# Substitutions in a helical minibinder against a DUF4145 protein

The target was a DUF4145 domain-containing protein from Thermotogaceae, possibly just one domain of it: MKRGEKVLSFVKFEKELESAYRERLAAVKRPEETGDVFIEFAIKFLSRVNPAITKDHSDQIVFEPESEDGYRLSPQLEQILGNEVLTKSDLPAILKRMALNAAHRRKSLLSNTERTDLFRLQERPDQR

The starting design was an 85-residue minibinder: HPPPTLAEAEARLQQLREDMAELKEMLAMVQEAEREWLEEGGGDEELKEQIEAGYKIVAHLSKPYAPAYAQAQRDYEAAKRRAAQ

In silico complex, binder last:
């Protein structure tokens, strides 16, 4: 038994998606696309956790990039997952990591767009 | 909405098998934790709570697999029939 680790972990499912998720986030060009990528991959992850969860549940995951957790689940989706999964497993932390990665990418895209607009043509974007 | 192709139905069956194997692995981890907890005298209340939650989580997550697998098998057989036409 390893101290500090939870008895159950969904990290294996997270690891299986991580490379593709990072690639998809890196490829988006507009800030608003980051939420779509997050929701798509959150569904892929949750479907591994519970097969009753499908693409039809996509509108039950809300991307909230300005919030502390970065996301919110509908009460219906929380019921499907179950209280022990939501309070006694690492699933919420995994979703939070995914959401914050998308939120950080979104913020980066917003910053690049603002600097490019501010220093058009004859001025180079901030190179730092 | 559209019925799965044969390849999609085969992939679904394979994914469900892999997920069910992962649940069995999770159950084994809970059972291992329980054995260790008992060997140490059974006094660690935080570990006891985690073990109990683990059994409940595995039981809860296991419930949808039988009907999901049965449906995936039906989809596979239907897709086989369509591909043979």
């Amino acid at each position: 038994m390893k101290r500090g680790e939870k008895v159950l972990s969904f990290v294996k499912f997270e690891k299986e998606l991580e490379s593709a998720y990072r690639e998809r986030l890196a490829a988006v060009k507009r800030p608003e696309e980051t939420g779509d990528v997050f929701i798509e991959f959150a569904i892929k992850f949750l479907s591994r956790v519970n097969p009753a969860i499908t693409k039809d549940h996509s509108d039950q995951i809300v991307f909230e990039p300005e919030s502390e957790d970065g996301y919110r689940l509908s009460p219906q989706l929380e019921q499907i997952l179950g209280n022990e999964v939501l309070t006694k497993s690492d699933l919420p932390a995994i979703l939070k990591r995914m959401a914050l990665n998308a939120a950080h990418r979104r913020k980066s895209l917003l910053s690049n767009t603002e600097r490019t607009d501010l220093f058009r043509l004859q001025e180079r974007p901030d190179q730092r | 909405h559209p019925p799965p192709t044969l390849a999609e139905a085969e992939a679904r069956l394979q994914q469900l098998r892999e997920d069910m194997a992962e649940l069995k692995e999770m159950l084994a981890m809970v059972q291992e934790a329980e054995r260790e907890w008992l060997e140490e005298g059974g006094g660690d209340e935080e570990l006891k709570e985690q073990i109990e939650a683990g059994y409940k989580i595995v039981a809860h997550l296991s419930k949808p697999y039988a009907p999901a697998y049965a449906q995936a098998q039906r989809d596979y057989e239907a897709a086989k029939r369509r591909a043979a036409q």

The site combined the target's N-terminal stretch, including hydrophobic V7, L8, F10 and F13, with a patch from R48 to P51 and another from I80 to K88. The binder laid two helices across this surface. Any effect on binding described here was predicted by computation, as was every structure, and none was measured. Each round altered the incumbent, the best design up to that point.

## Helix 2 against the target's L8, E84 and V85

Round 1 made I57H at a binder isoleucine that rested against the target's L8, E84 and V85. Computed binding went down sharply, and the variant could not be placed reliably on the target. A polar, flat imidazole was probably a poor replacement for an aliphatic side chain lying between leucine and valine.

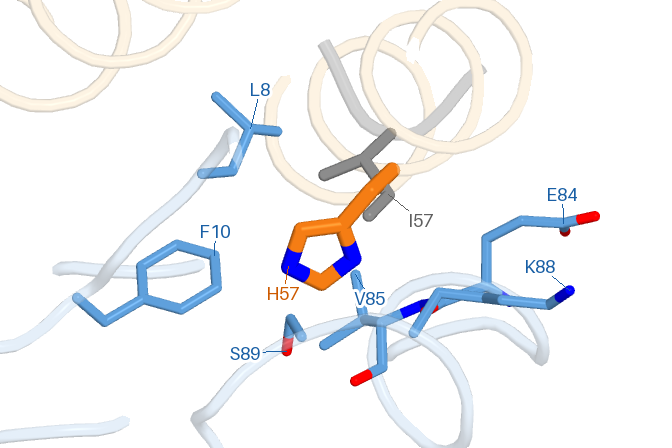
I57H overlaid on the incumbent's pose near target L8, E84 and V85, with the old side chain gray, the new one orange and target residues blue. Throughout, dashed lines are the polar contacts of just the one model drawn; the discussion ignores those that don't recur across predictions.

In round 2, K56R replaced the neighbouring lysine, which lay along the target's E84 and formed a salt bridge with it. Predicted affinity hardly moved, and the lysine stayed. Arginine kept the bridge but came close to the target's positive K88, while binder Q50 and L61 lost contact with target V7 and V49, respectively. Either cation seemed adequate for E84.

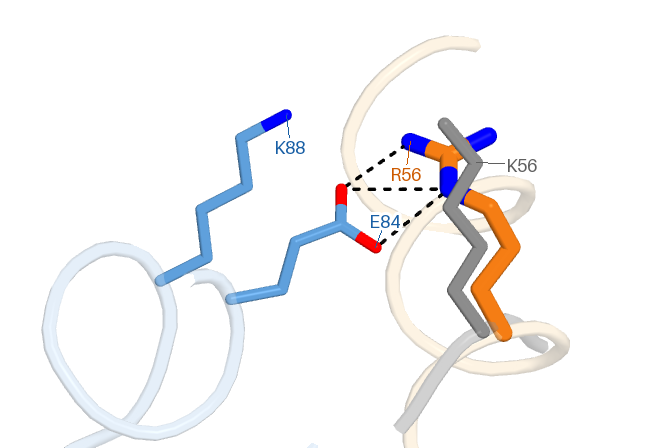
K56R beside the target's E84 and K88.

Round 3 combined Q50I+G54L+H60R. Binder Q50 had leaned on the target's V7, G54 had grazed its L8, and H60 had hydrogen-bonded to the backbone of its I80 and L81 while touching G82. The combination was far inferior by the score and gave no dependable binding geometry. Crowding at position 54 or loss of the histidine's bonds could have been responsible, but the three effects could not be separated.

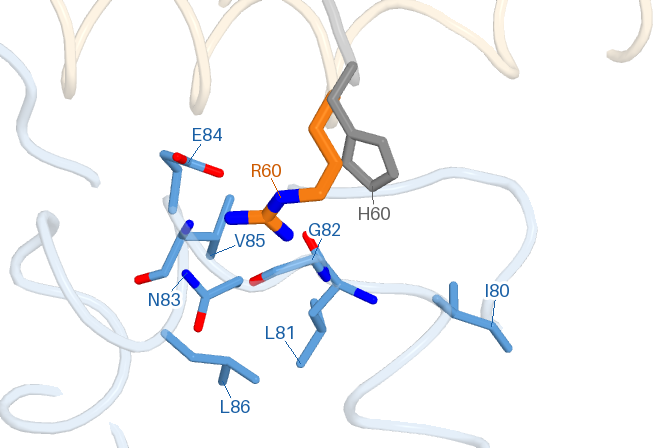
H60R overlaid on the incumbent's pose, with target residues I80 through L86.

Round 4 tried V30I+A53Q+K56H, changing the binder valine on target V7 and L8, the alanine against target K88, and the lysine paired with target E84. This was predicted to weaken binding greatly, and the arrangement of the complex became uncertain. Two side chains had grown and a positive charge had largely gone, any of which might have mattered.

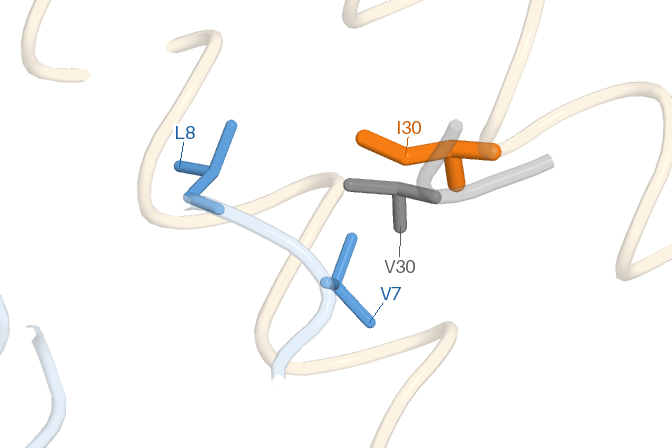
V30I next to the target's V7 and L8.

## The target's R48 to P51 patch

Round 5 introduced P64D, at a proline within binder helix 2 that sat against the target's P51. The modelled interface improved, and this variant became the incumbent. The aspartate still touched P51 and also reached the target's N50, making both a packing contact and a hydrogen bond. That polar partnership plausibly helped, as might the removal of a proline from a helix.

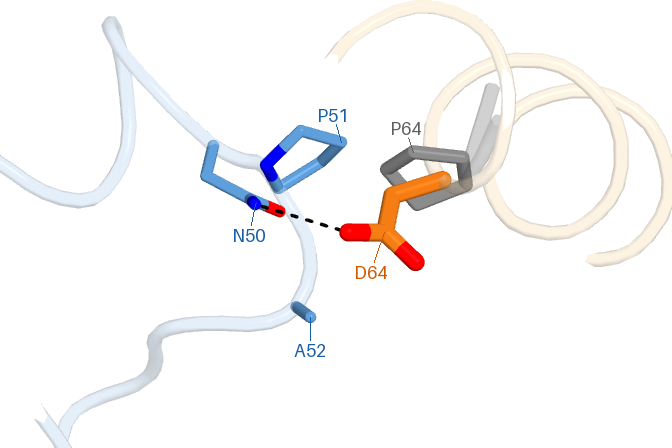
P64D with the target's N50, P51 and A52.

Q15D, in round 6, altered a helix 1 glutamine that by then only brushed the target's R48. Predicted affinity decreased steeply. Despite its opposite charge, the aspartate made no lasting contact with R48 or any other target residue. Elsewhere, binder H60 lost its bond to the backbone of target L81, and binder E49 gained a salt bridge to target K88. These shifts did not clearly explain so large a drop.

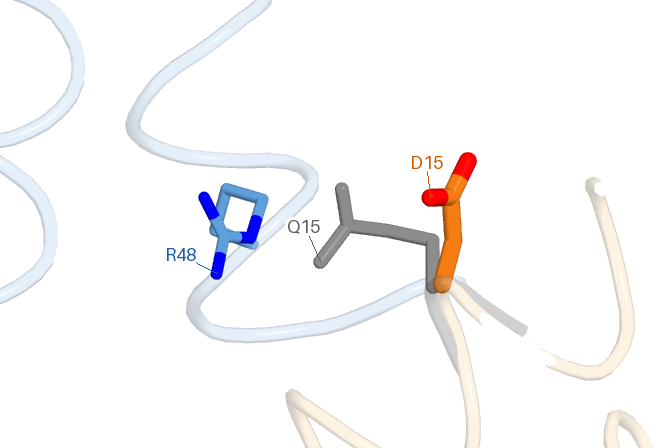
Q15D and the target's R48.

## Helix 2 between the target's L8 and K88

Round 7 made G54V alone, at the binder glycine that just reached the target's L8. Computed binding fell a long way, with no trustworthy placement of the binder. Glycine lets a helix approach a surface very closely, so there was probably no room for valine. The same reading would fit the leucine placed here in round 3.

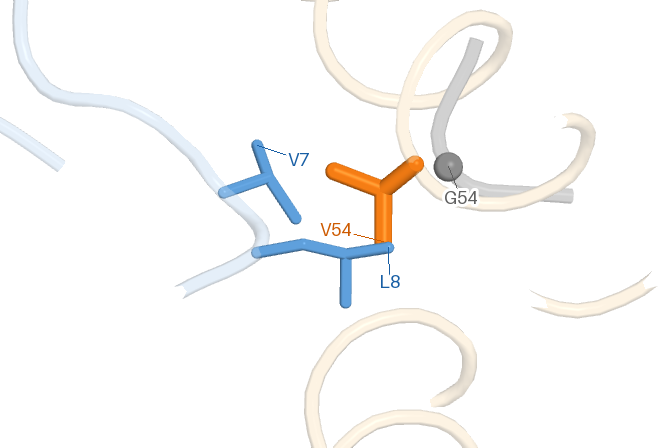
G54V superimposed on the incumbent's pose near target V7 and L8.

In round 8, E49R reversed the charge of a binder glutamate that had no regular partner on the target. The substitution was predicted to weaken binding severely, and no convincing complex emerged. Direct contacts offered no explanation, although E49 had reached the target's K88 in round 6, so an arginine there might have been repelled.

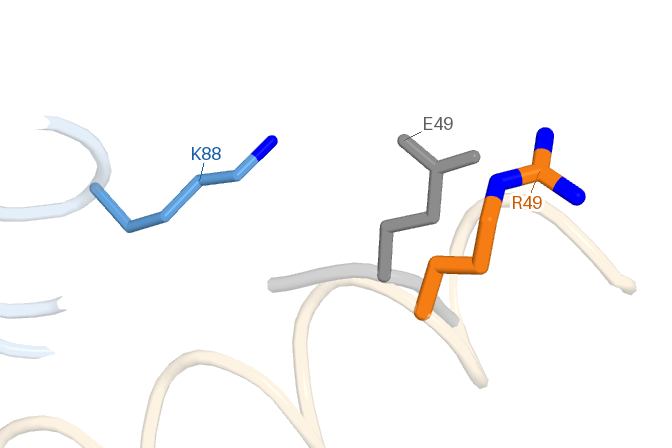
E49R superimposed on the incumbent's pose near target K88.

Round 9 brought A53I+I57L+H60N. In the incumbent, A53 met the target's K88, I57 lay on its L8, E84 and V85, and H60 bonded to the backbone of its I80 and L81. By the score the variant was much inferior, and its position on the target was unresolved. Three successive turns of the binding helix had changed shape together, so no single substitution could be blamed.

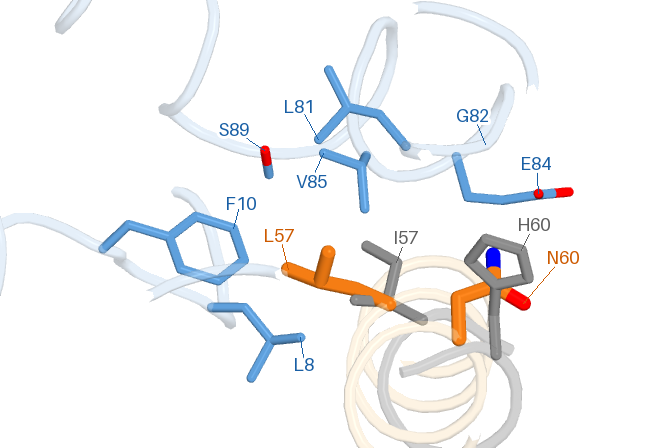
I57L and H60N on the incumbent's pose, among target L8, L81, G82, E84 and V85.

Round 10 used I57A to shorten the binder side chain touching target L8, E84 and V85. Predicted affinity decreased greatly, again without a reliable bound structure. Alanine is nonpolar and suits a helix, so the likely problem was missing bulk. Taken with the histidine result, this suggested that position 57 needed both size and hydrophobic character.

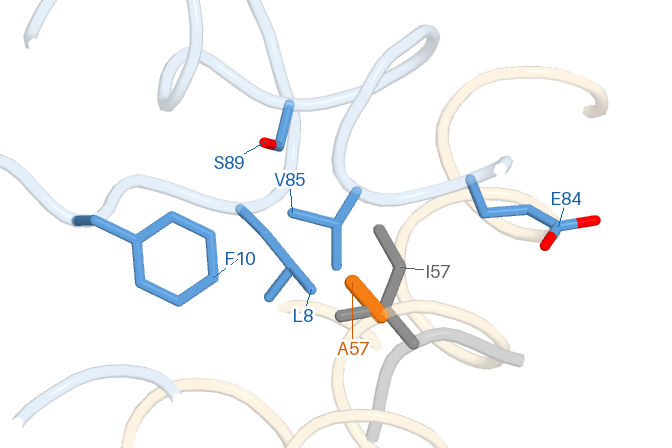
I57A on the incumbent's pose, facing target L8, F10, E84 and V85.

## Around the target's N50 and P51

Round 11 made A68V, enlarging a binder alanine that touched the target's P51. Computed binding went up substantially, and V68 joined D64 in the incumbent. The valine remained on P51, where its extra methyl groups probably covered the ring better. Binder Y65 gained a hydrogen bond to the backbone of target V49, binder D19 reached target F13, and binder D64 left P51. The two distant shifts of round 6, at binder E49 and H60, also recurred, making them unlikely causes of that earlier drop.

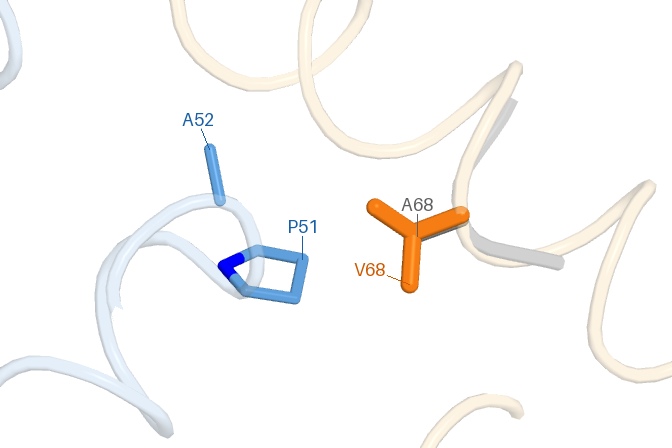
A68V beside the target's P51 and A52.

With D64L, round 12 exchanged the binder aspartate bonded to target N50 for a hydrocarbon of similar shape. The modelled interface deteriorated markedly. Leucine touched the target's P51 instead of N50, and helix 1 contacts were reshuffled, with binder L16 coming off P51. The polar interaction with N50 therefore seemed valuable in itself, beyond simply avoiding proline.

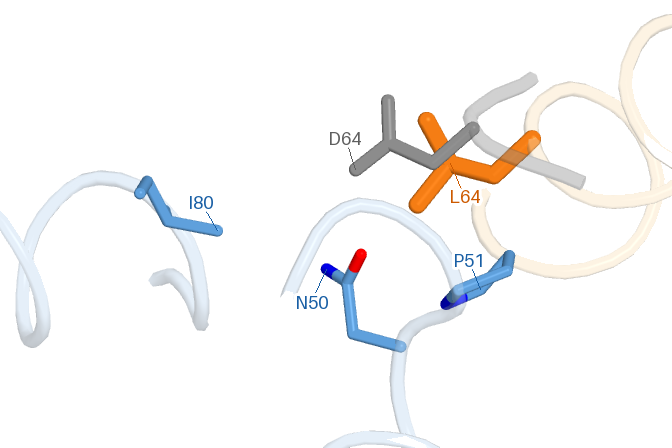
D64L with the target's N50, P51 and I80.

Round 13 combined M29S+Y65A+P67V. Binder M29 had only skimmed the target's V7, Y65 had bonded to the backbone of its R48 and V49 while resting on P51, and binder P67 had no persistent contact. Together they were predicted to strengthen binding, and all three were carried forward.

The new S29 hydrogen-bonded to the backbone of target V7, A65 retained only the P51 contact, and V67 stayed clear of the target. Binder R12 gained a bond to the P51 backbone, while binder Q15 and D19 stopped packing against target R48. Removing another helical proline or a bulky ring may have let the helices settle better, though no substitution was tested alone.

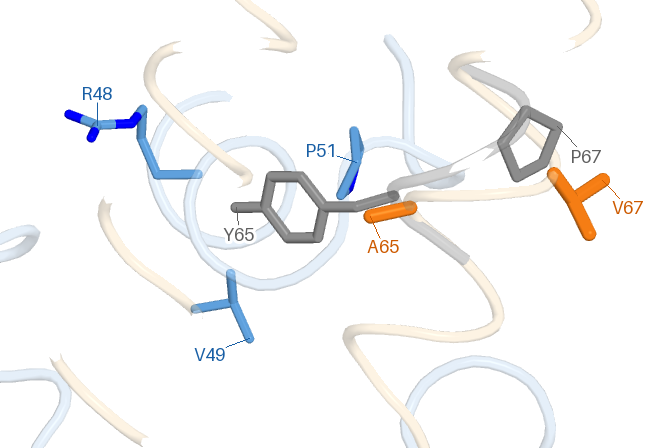
Y65A and P67V near the target's R48, V49 and P51.

## The target's N-terminal stretch and its flanking patches

Round 14 tested E22Q+A59K+H60S. Binder E22 had packed against the target's K12 and F13 and formed a salt bridge with the lysine, A59 had no stable partner, and H60 had bonded to the backbone of target I80 and L81. Computed binding dropped heavily. Q22 kept F13 and made a hydrogen bond to K12, but neither K59 nor S60 held a contact. Serine was probably too short to replace histidine, although the two charge changes could also have contributed.

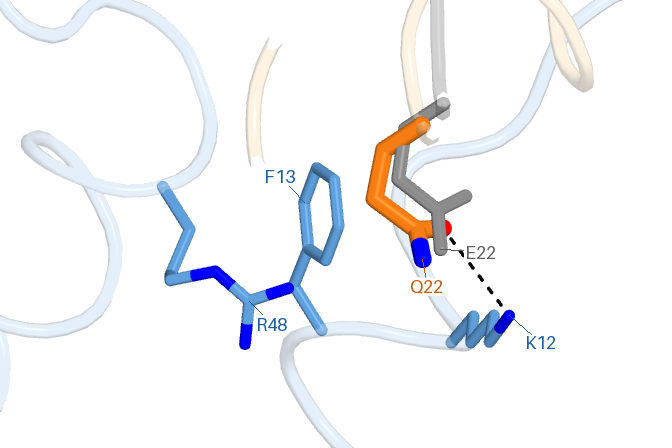
E22Q with the target's K12, F13 and R48.

In round 15, E36Y changed a helix 1 glutamate lying against the target's M1. The variant was level with the incumbent by the score and was not kept. Tyrosine touched the same methionine, suggesting that this edge of the site was fairly indifferent to side-chain chemistry.

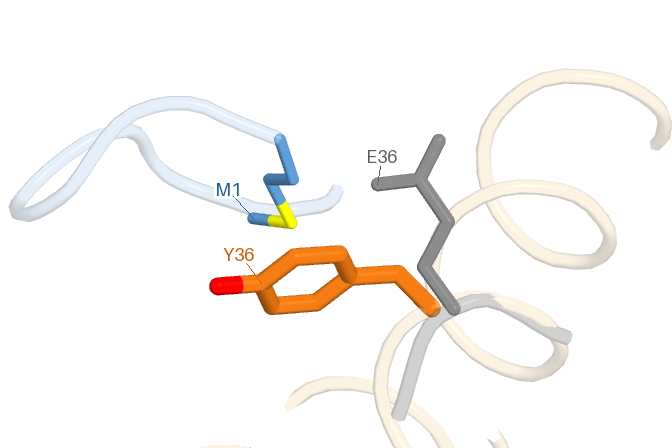
E36Y next to the target's M1.

Round 16 made L61K, at the binder leucine nestled against the target's F10, V49 and N50. Predicted affinity decreased by a wide margin. Lysine kept V49 and found a hydrogen bond to the backbone of target R48, but gave up F10 and N50. Binder M26, S29 and H60 also lost interactions. The new bond apparently could not repay the cost of putting a charge into a hydrophobic patch.

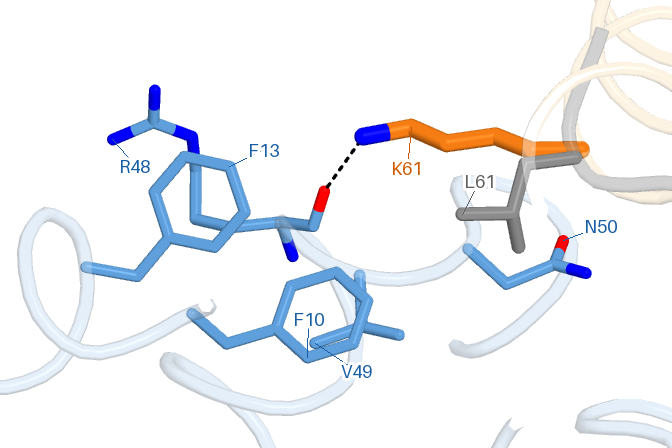
L61K among the target's F10, F13, R48, V49 and N50.

S29E, in round 17, replaced the binder serine bonded to the backbone of target V7. Computed binding was essentially unchanged, so the serine remained. Glutamate lacked that bond and made only glancing contact with the target's V7, L8 and K12. The serine's hydrogen bond thus looked dispensable, which cautioned against crediting it for round 13.

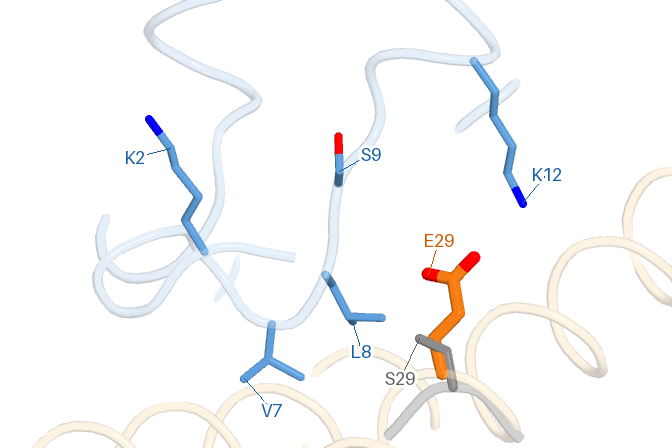
S29E near the target's V7, L8 and K12.

Round 18 introduced H1R+V30L+H60T. Binder H1 had hydrogen-bonded to the target's D56, V30 had rested on its V7, and H60 had held the backbone of its I80 and L81. The modelled interface deteriorated badly. R1 scarcely reached D56, L30 stayed on V7, T60 made no sustained contact, and binder S29 lost its backbone bond. Losing H60 was a plausible cause, since every variant lacking it had fared poorly, but it was never changed alone.

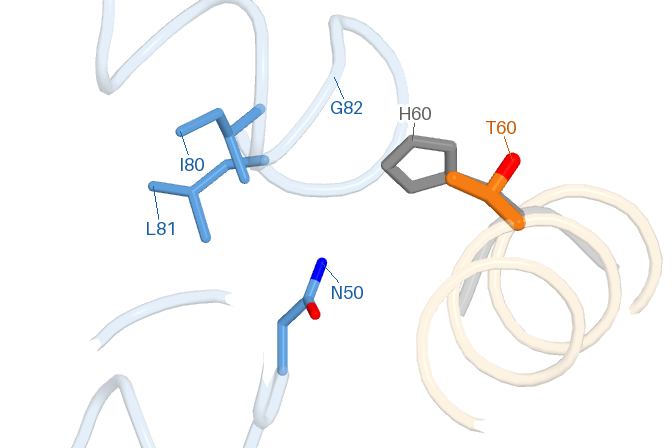
H60T with the target's N50, I80, L81 and G82.

Round 19 tried E22Y+L38E+A78E. Of these binder positions only E22 had engaged the target consistently, through its K12 salt bridge and packing with K12 and F13. Predicted affinity stayed about the same, and the incumbent was retained. Tyrosine covered both residues and bonded to the backbone of target S9, while the new glutamates found no partners. Binder Q15 and D19 returned to packing against target R48, and binder M26 lost target F13. The new contacts may have offset the missing salt bridge.

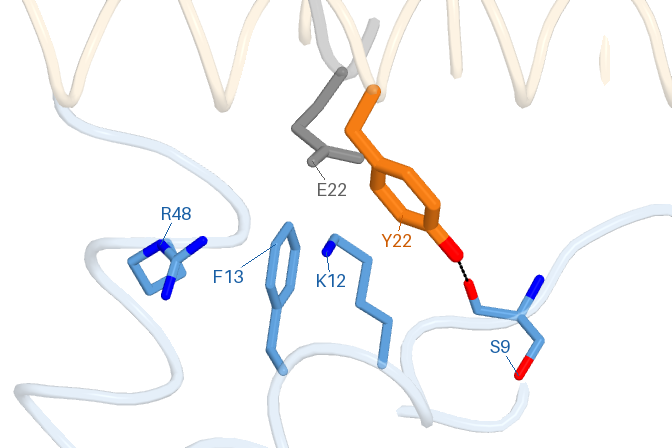
E22Y beside the target's S9, K12, F13 and R48.

## The interface as a whole

The best design was the incumbent from round 13, carrying M29S+P64D+Y65A+P67V+A68V. It was far superior to the starting design by the score, and its interface was predicted with confidence.

Its sequence was: HPPPTLAEAEARLQQLREDMAELKEMLASVQEAEREWLEEGGGDEELKEQIEAGYKIVAHLSKDAAVVYAQAQRDYEAAKRRAAQ

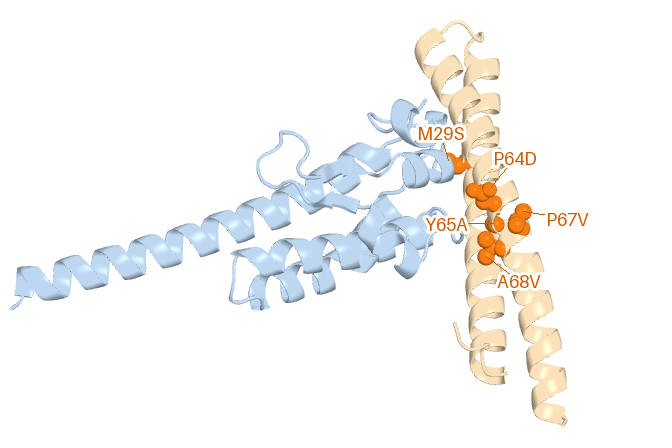
The final complex, with the target pale blue, the binder pale orange and side chains that differ from the start as orange spheres.

The predictions favored a closely fitted hydrophobic centre on binder helix 2, with isoleucine at 57 against the target's L8 and V85, leucine at 61 against its F10 and V49, and glycine at 54 leaving room for L8. Binder M26 and V30 covered the target's N-terminal hydrophobic residues from helix 1, though their individual worth was not tested. Over the target's P51, valine at 68 was strongly preferred to alanine, and alanine at 65 and valine at 67 were favored as part of a group with serine at 29.

Around that centre, the predictions favored aspartate at binder position 64 for the target's N50, and probably histidine at 60 for the backbone of its I80 and L81. Lysine or arginine at 56 served the target's E84 about equally, while binder positions 22, 29 and 36 each accepted a quite different side chain. The changes to avoid were added bulk at 54, a small or polar residue at 57, a positive charge at 61 and leucine at 64. Aspartate at 15 and arginine at 49 also cost much predicted affinity, so a position with little direct contact was not necessarily free to change.